# A helical minibinder against a bacterial glyoxalase

The starting design was an 80-residue minibinder that laid two helices against a helix and the neighboring loops of a bacterial glyoxalase. All structures and effects described here came from computational prediction, and none was confirmed by experiment.

Target sequence: MNTLLGIDHVAITVADLEATWAFYDRLFGTRILRNYAPGGTPAVRVFILGGGTARLSVHQAGNGVDLVAHRPTPGSADICFRWGGTIAAAVAHLAHHGVVVVDGPSPRETADGLPAQSVYFHDPDRNLIELMAAD

Starting binder sequence: SKRRFSPEELELARAYSAAFLIVVKSGNKKAIEEFAKLIAKEFGNESDSFFEGYRAIVEEFYKTGDKKAFLEKMVKLIQQ

Computed backbone of the complex, before any changes:
Amino acid sequence: MNTLLGIDHVAITVADLEATWAFYDRLFGTRILRNYAPGGTPAVRVFILGGGTARLSVHQAGNGVDLVAHRPTPGSADICFRWGGTIAAAVAHLAHHGVVVVDGPSPRETADGLPAQSVYFHDPDRNLIELMAAD
Amino acid sequence: SKRRFSPEELELARAYSAAFLIVVKSGNKKAIEEFAKLIAKEFGNESDSFFEGYRAIVEEFYKTGDKKAFLEKMVKLIQQ
Repeated sequence: MNTLLGIDHVAITVADLEATWAFYDRLFGTRILRNYAPGGTPAVRVFILGGGTARLSVHQAGNGVDLVAHRPTPGSADICFRWGGTIAAAVAHLAHHGVVVVDGPSPRETADGLPAQSVYFHDPDRNLIELMAAD
Repeated sequence: SKRRFSPEELELARAYSAAFLIVVKSGNKKAIEEFAKLIAKEFGNESDSFFEGYRAIVEEFYKTGDKKAFLEKMVKLIQQ
């Protein structure tokens, strides 16, 4: 079938690659797929978040990589991840790790139109991160 | 002489209480009940007095809007 199957991954540019990775690793756990550090300076880290297939390609701001977005700007991302538990469990998980909910729980719909609830928080660059529970 | 919260446990109780307020403000009754059960499990207090207590605190918040009272009472309830 000649069609799109979905989003495979998202690339973001961040002020501090190590701080960003550590934040997501502590909060969800990560499996690193690639750690590109020419000359010993971290430039790109690719990892899967949690127990699913959510994949990020994280670029250090100013890393000199040519094939990037027009204005790769720390803090410009707004990403929704599907949460496998209840919305209450998502909020409790964030609280347990000292992450402040900035908005929600709020009613939402999944991409295929099913009822859901979402909560929002900020990562280290204040990218807006959404956890969506469809229970 | 046993039950005394460490500074870390108290910090966690405050974080859960602040998060619970956010859930309570949403008005989602299912999420409120589920979160209260998660608090009870985290801090080891699944007593009837805990569940009666949080419901009274939530009801008072809906009447008064007093966030400070909510947070102080929830932390105190968790420590019981």

From the binder's first helix, Leu12 and Tyr16 met target His96, with Tyr16 also covering Ala92. Farther along, binder Ile22, Val23 and Ser26 rested on target Val101, Val91 and Pro105, respectively. From the second helix, Glu34 touched target Thr86, while Phe35 and Leu38 shared a nonpolar face formed by target Ala88, Ala89, Val91 and Ala92.

Each design was compared with the parent sequence, meaning the best one found up to that point. Its mutations were carried forward only if it ranked higher.

## The end of the target helix at His96

The first design combined Tyr16→Val with Glu42→Leu. Binder Tyr16 had lain against target Ala92 and His96 and formed a hydrogen bond to the histidine, which Glu42 only grazed. If tested, this pair was expected to come out far behind the parent sequence. No reliable binding pose emerged. Valine has neither the reach nor the hydroxyl of tyrosine, so a lost hold on His96 was a plausible cause, although the two mutations were not separated.

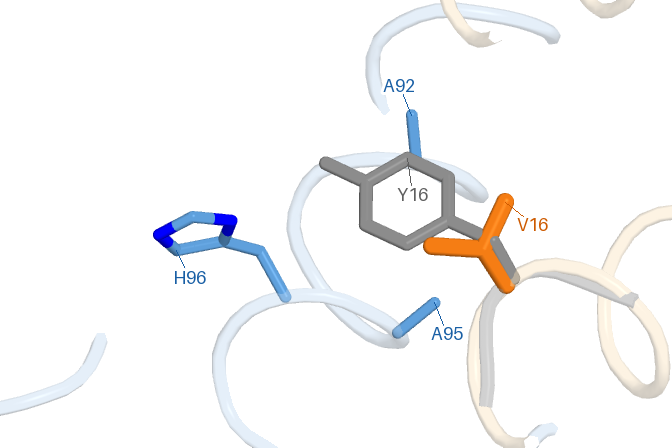
Binder Tyr16→Val, laid onto the earlier design's pose, with the old side chain in gray, the new one in orange and target Ala92, Ala95 and His96 in blue. These views use one predicted model apiece and draw its polar contacts as dashes; some don't hold up in repeat predictions, and the text doesn't count them.

Ala15→Arg altered a binder residue that had only brushed target Ala95. Given this mutation, predicted binding rose sharply, and Arg15 entered the parent sequence. The arginine lay along target Ala95 and Gly98 and donated a hydrogen bond to the backbone of His96. Carbonyl groups at the end of a helix often lack partners within it, so a long, positively charged donor probably suited this spot well.

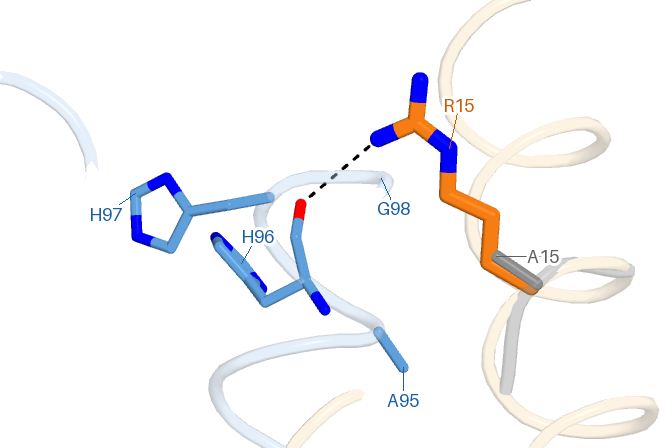
Binder Ala15→Arg beside target Ala95, His96, His97 and Gly98.

## The alanine-rich face and its flanks

Glu34→Thr shortened the binder side chain that had rested on target Thr86. Predicted binding was down relative to the parent sequence. The threonine contacted target Ala88 instead, which suggested that a short, branched residue could not reach as far toward the loop as glutamate had.

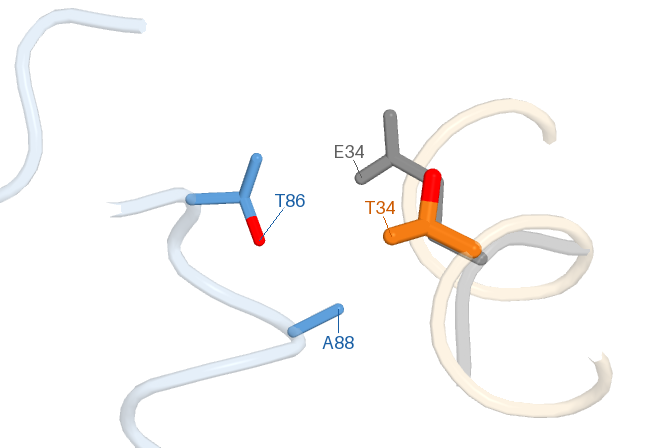
Binder Glu34→Thr with target Thr86 and Ala88.

Phe35→Val removed the binder ring that had spanned target Ala88, Val91 and Ala92. With this mutation made, recognition of the target was predicted to deteriorate severely, and the binder could not be placed with confidence. Alanines project very little from a helix, so their partner must supply most of the bulk for close packing. Valine was probably too small for that role.

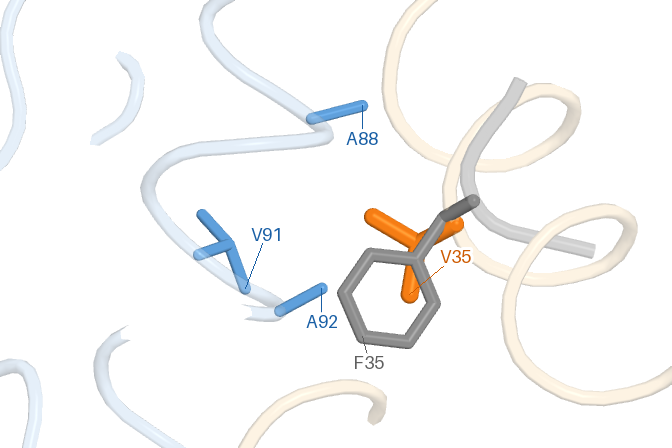
Binder Phe35→Val with target Ala88, Val91 and Ala92.

The next design paired Arg15→Lys with Ser26→Thr. Binder Arg15 had engaged target Ala95, Gly98 and the His96 backbone, while Ser26 had touched target Pro105. The prediction put the pair far behind the parent sequence. Thr26 still met Pro105, but Lys15 retained only the contact with Gly98. The missing hydrogen bond suggested that positive charge alone could not replace arginine's broad guanidinium group, though the threonine may also have contributed.

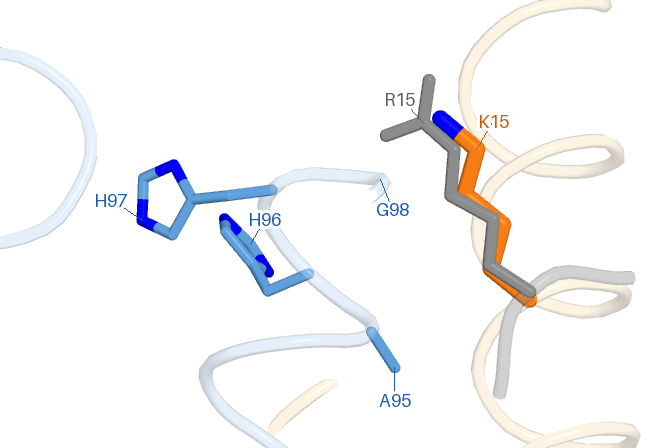
Binder Arg15→Lys near target Ala95, His96, His97 and Gly98.

Arg15→Gln and Val23→Ala changed the same binder arginine together with the valine that had leaned on target Val91. Predicted binding dropped steeply, and no dependable pose was obtained. Glutamine is shorter than arginine and uncharged, and alanine offers less nonpolar surface than valine. Either change, or both, could have loosened the first helix from the target.

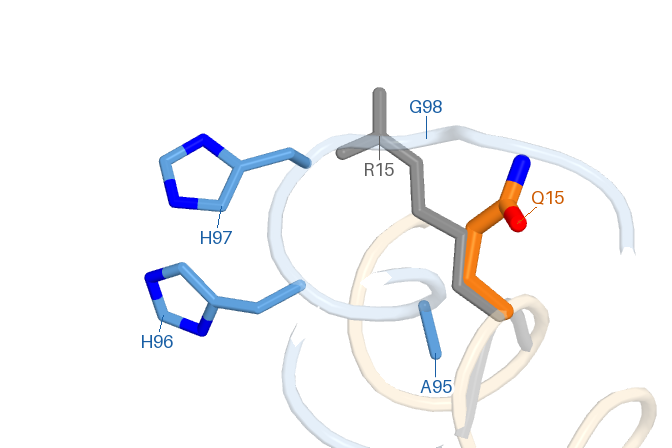
Binder Arg15→Gln, superimposed on the earlier design's pose, with target Ala95, His96, His97 and Gly98.

Glu34→Asp and Phe35→Tyr altered adjacent binder residues, the first of which had met target Thr86 and the second Ala88, Val91 and Ala92. The result was lower predicted binding than for the parent sequence. Tyr35 kept the partners of the phenylalanine, whereas Asp34 only skimmed Thr86 and Ala88. As with threonine at position 34, short reach was a likely cause, but a cost of placing the tyrosine hydroxyl near a nonpolar surface could not be excluded.

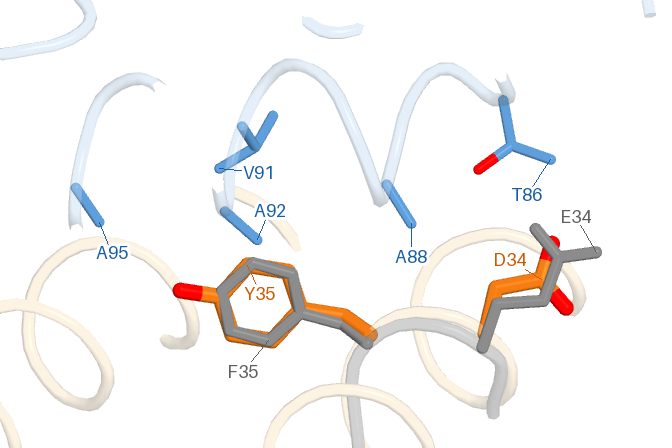
Binder Phe35→Tyr and Glu34→Asp with target Thr86, Ala88, Val91, Ala92 and Ala95.

Ser26→Val and Phe35→Lys replaced the binder serine beside target Pro105 and the ring over target Ala88, Val91 and Ala92. With both in place, recognition was expected to deteriorate greatly. The complex had no trustworthy predicted arrangement. Lysine would have brought a charge to a nonpolar patch, and the outcome agreed with the earlier loss of the ring, although the share due to Val26 remained unknown.

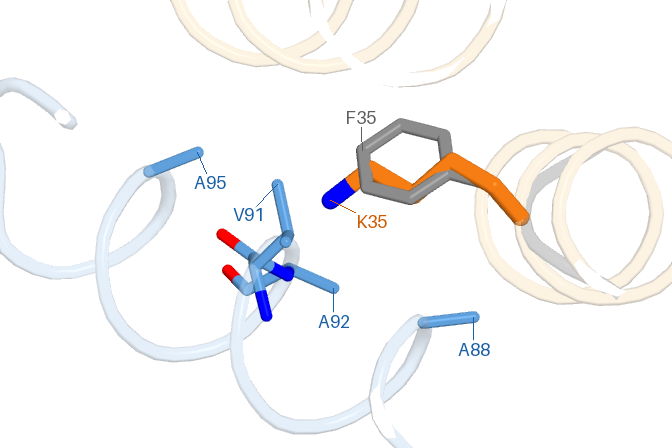
Binder Phe35→Lys, laid onto the earlier design's pose, with target Ala88, Val91, Ala92 and Ala95.

## The rim of the interface

Asn28→Val changed a residue in the binder's loop that had made only glancing contact with target Gln117. In a test, this design was expected to finish far behind the parent sequence. Valine touched Gln117 just as lightly, so the contacts did not explain the result. One possibility was that the loop needed a backbone shape that asparagine adopts more readily than valine.

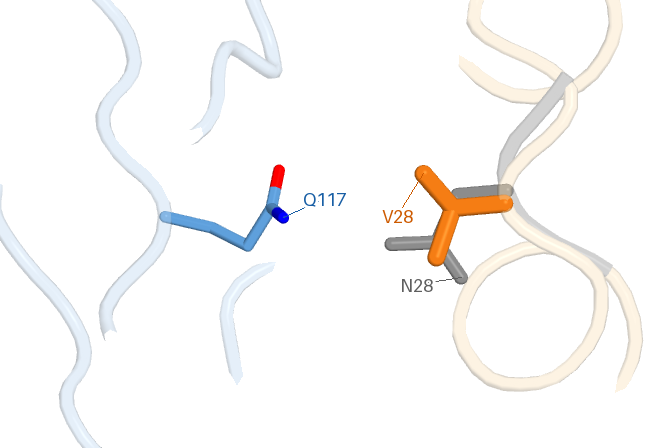
Binder Asn28→Val beside target Gln117.

Leu12→Ile exchanged the binder leucine lying against target His96 for its isomer. Given this mutation, predicted binding dropped. Ile12 still met His96, leaving no lost contact to account for the change. Moving the branch closer to the backbone may have made the fit less snug or the helix less stable.

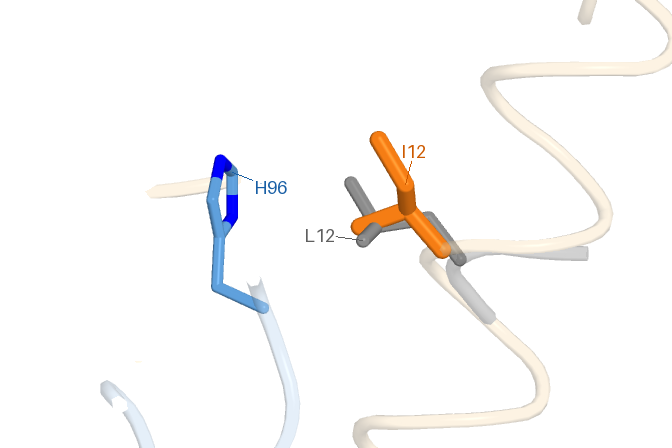
Binder Leu12→Ile beside target His96.

Arg15→Pro and Glu34→Lys acted at opposite ends of the target helix, where binder Arg15 had held target Ala95, Gly98 and the His96 backbone, and Glu34 had touched target Thr86. Predicted binding was far down against the parent sequence, and the binder's position became uncertain. Proline cannot make the arginine's hydrogen bond and tends to distort helices, while lysine reversed the charge at position 34. Both may have mattered.

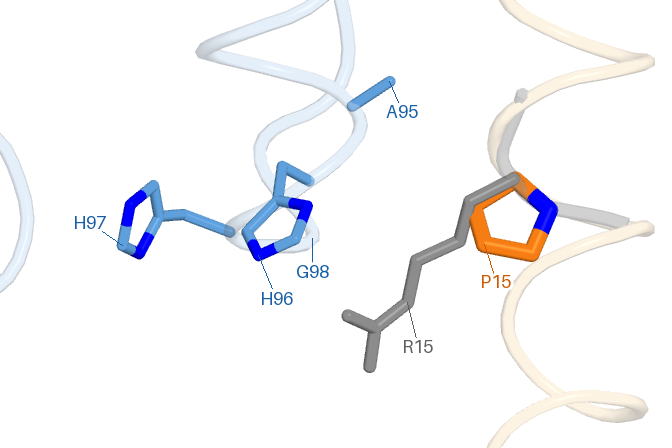
Binder Arg15→Pro, superimposed on the earlier design's pose, with target Ala95, His96, His97 and Gly98.

## Along the target helix, from Thr86 to Gly98

Val23→Ile and Leu38→Ile were introduced together. In the parent sequence, binder Val23 had rested on target Val91, and Leu38 on target Ala88 and Ala89. Recognition was predicted to improve, and both mutations were carried forward. Ile23 stayed on Val91 and Ile38 covered Ala92 as well as Ala88 and Ala89, although binder Ser26 lost its contact with target Pro105. The nonpolar surfaces probably fitted more closely, but neither mutation could be credited alone.

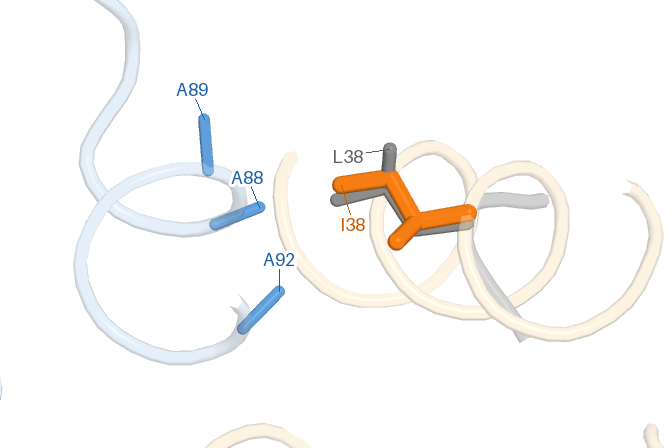
Binder Leu38→Ile with target Ala88, Ala89 and Ala92.

Ala31→Trp enlarged a residue of the binder's second helix that had scarcely reached target Ile87 and Ala88. The prediction placed this design ahead of the parent sequence, and Trp31 was retained. Its indole ring lay against target Ile87, Pro105 and Gln117, while binder Ile38 gave up its contact with Ala88. The ring appeared to fill vacant space where a helix, a loop and a strand of the target came together.

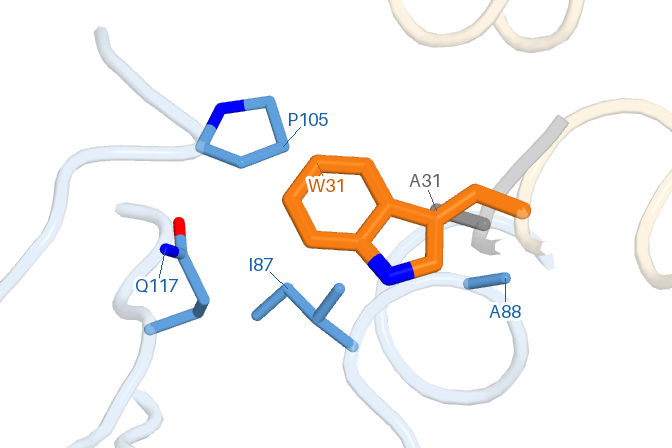
Binder Ala31→Trp with target Ile87, Ala88, Pro105 and Gln117.

Glu34→Leu replaced a binder glutamate that, in this parent sequence, lay against target Thr86 and Ala88 and formed a hydrogen bond to Thr86. Modelled binding fell. Leucine still touched Thr86, but the hydrogen bond and the Ala88 contact were gone. Taken with the earlier variants, this suggested that the position needed both length and a hydrogen-bond acceptor at its tip.

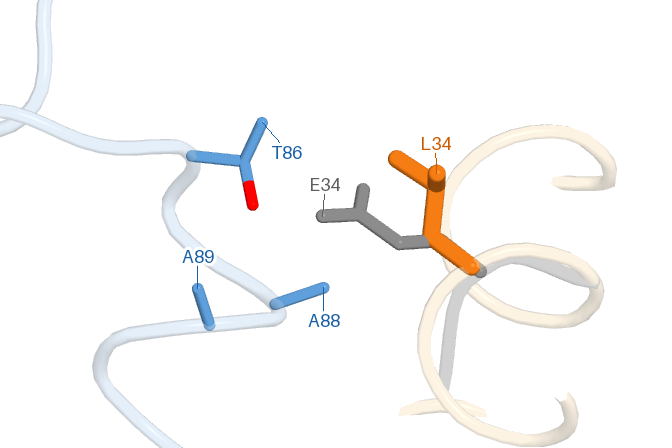
Binder Glu34→Leu with target Thr86, Ala88 and Ala89.

Ile38→His changed a binder residue whose packing partner was by then target Ala92. The outcome was much weaker predicted binding than for the parent sequence. His38 touched target Ala89 and Ala92, but binder Phe35 lost Ala88, and Arg15 lost both Ala95 and its hydrogen bond to the His96 backbone. The polar ring probably sat poorly on the alanines and shifted the binder enough to disturb distant contacts.

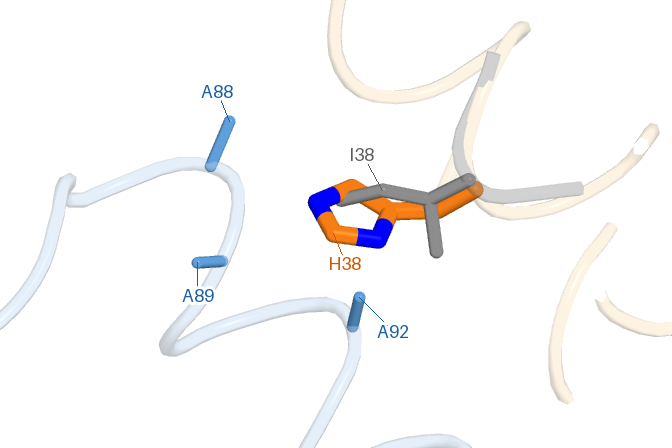
Binder Ile38→His with target Ala88, Ala89 and Ala92.

Arg15→Pro was then made alone, removing the binder arginine that lay along target Ala95 and Gly98 and bonded to the His96 backbone. With this mutation, recognition was predicted to deteriorate, and the parent sequence was kept. Pro15 touched only Ala95, so the lost contacts, perhaps with some helix strain, were the likely cause. The decline was milder than when proline had accompanied Lys34, but the parent sequences also differed, so the gap could not be assigned to the lysine.

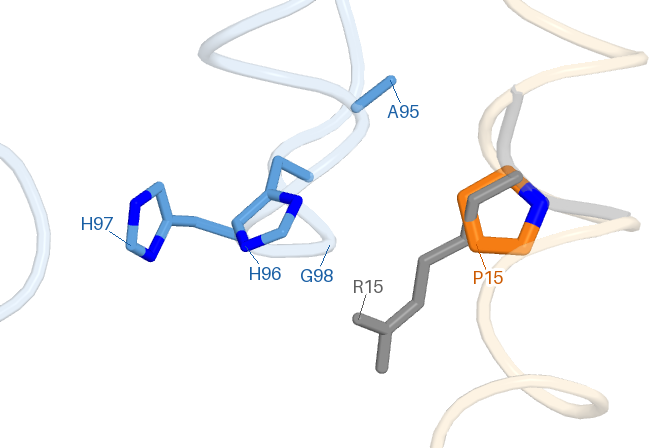
Binder Arg15→Pro near target Ala95, His96, His97 and Gly98.

## The whole interface

The best design carried Ala15→Arg, Val23→Ile, Ala31→Trp and Leu38→Ile. It ranked far above the starting design, and its interface was predicted with confidence.

Final binder sequence: SKRRFSPEELELARRYSAAFLIIVKSGNKKWIEEFAKIIAKEFGNESDSFFEGYRAIVEEFYKTGDKKAFLEKMVKLIQQ

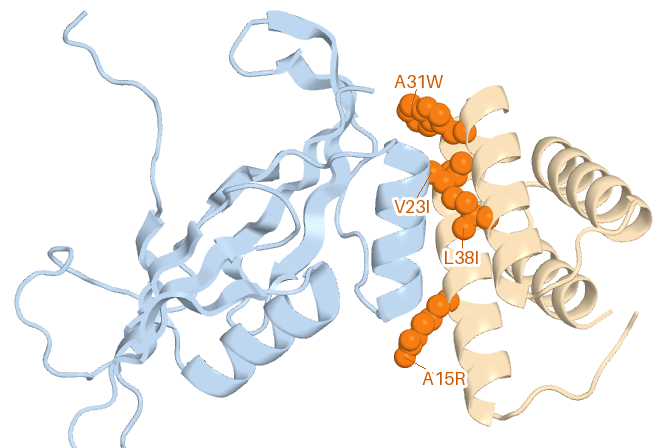
The whole final complex, with the target in pale blue, the binder in pale orange and the side chains that differ from the start as orange spheres.

At the center of the interface, the predictions favored nonpolar bulk against the target's alanine-rich helix. Binder Phe35 covered target Ala88, Val91 and Ala92, flanked by isoleucines at 23 and 38, which were favored as a pair. A large aromatic residue at binder position 31 extended this surface to target Ile87, Pro105 and Gln117. Binder Ile22 lay on target Val101 but was never varied.

At the ends of the target helix, the predictions favored long side chains able to form hydrogen bonds: binder Glu34 at target Thr86, and binder Arg15 and probably Tyr16 at target His96, with Leu12 alongside. They argued against a small or charged residue at binder position 35, histidine at 38, isoleucine at 12, valine in place of the loop's Asn28, and replacements at 15 or 34 that gave up reach or hydrogen bonding, even when the charge was preserved.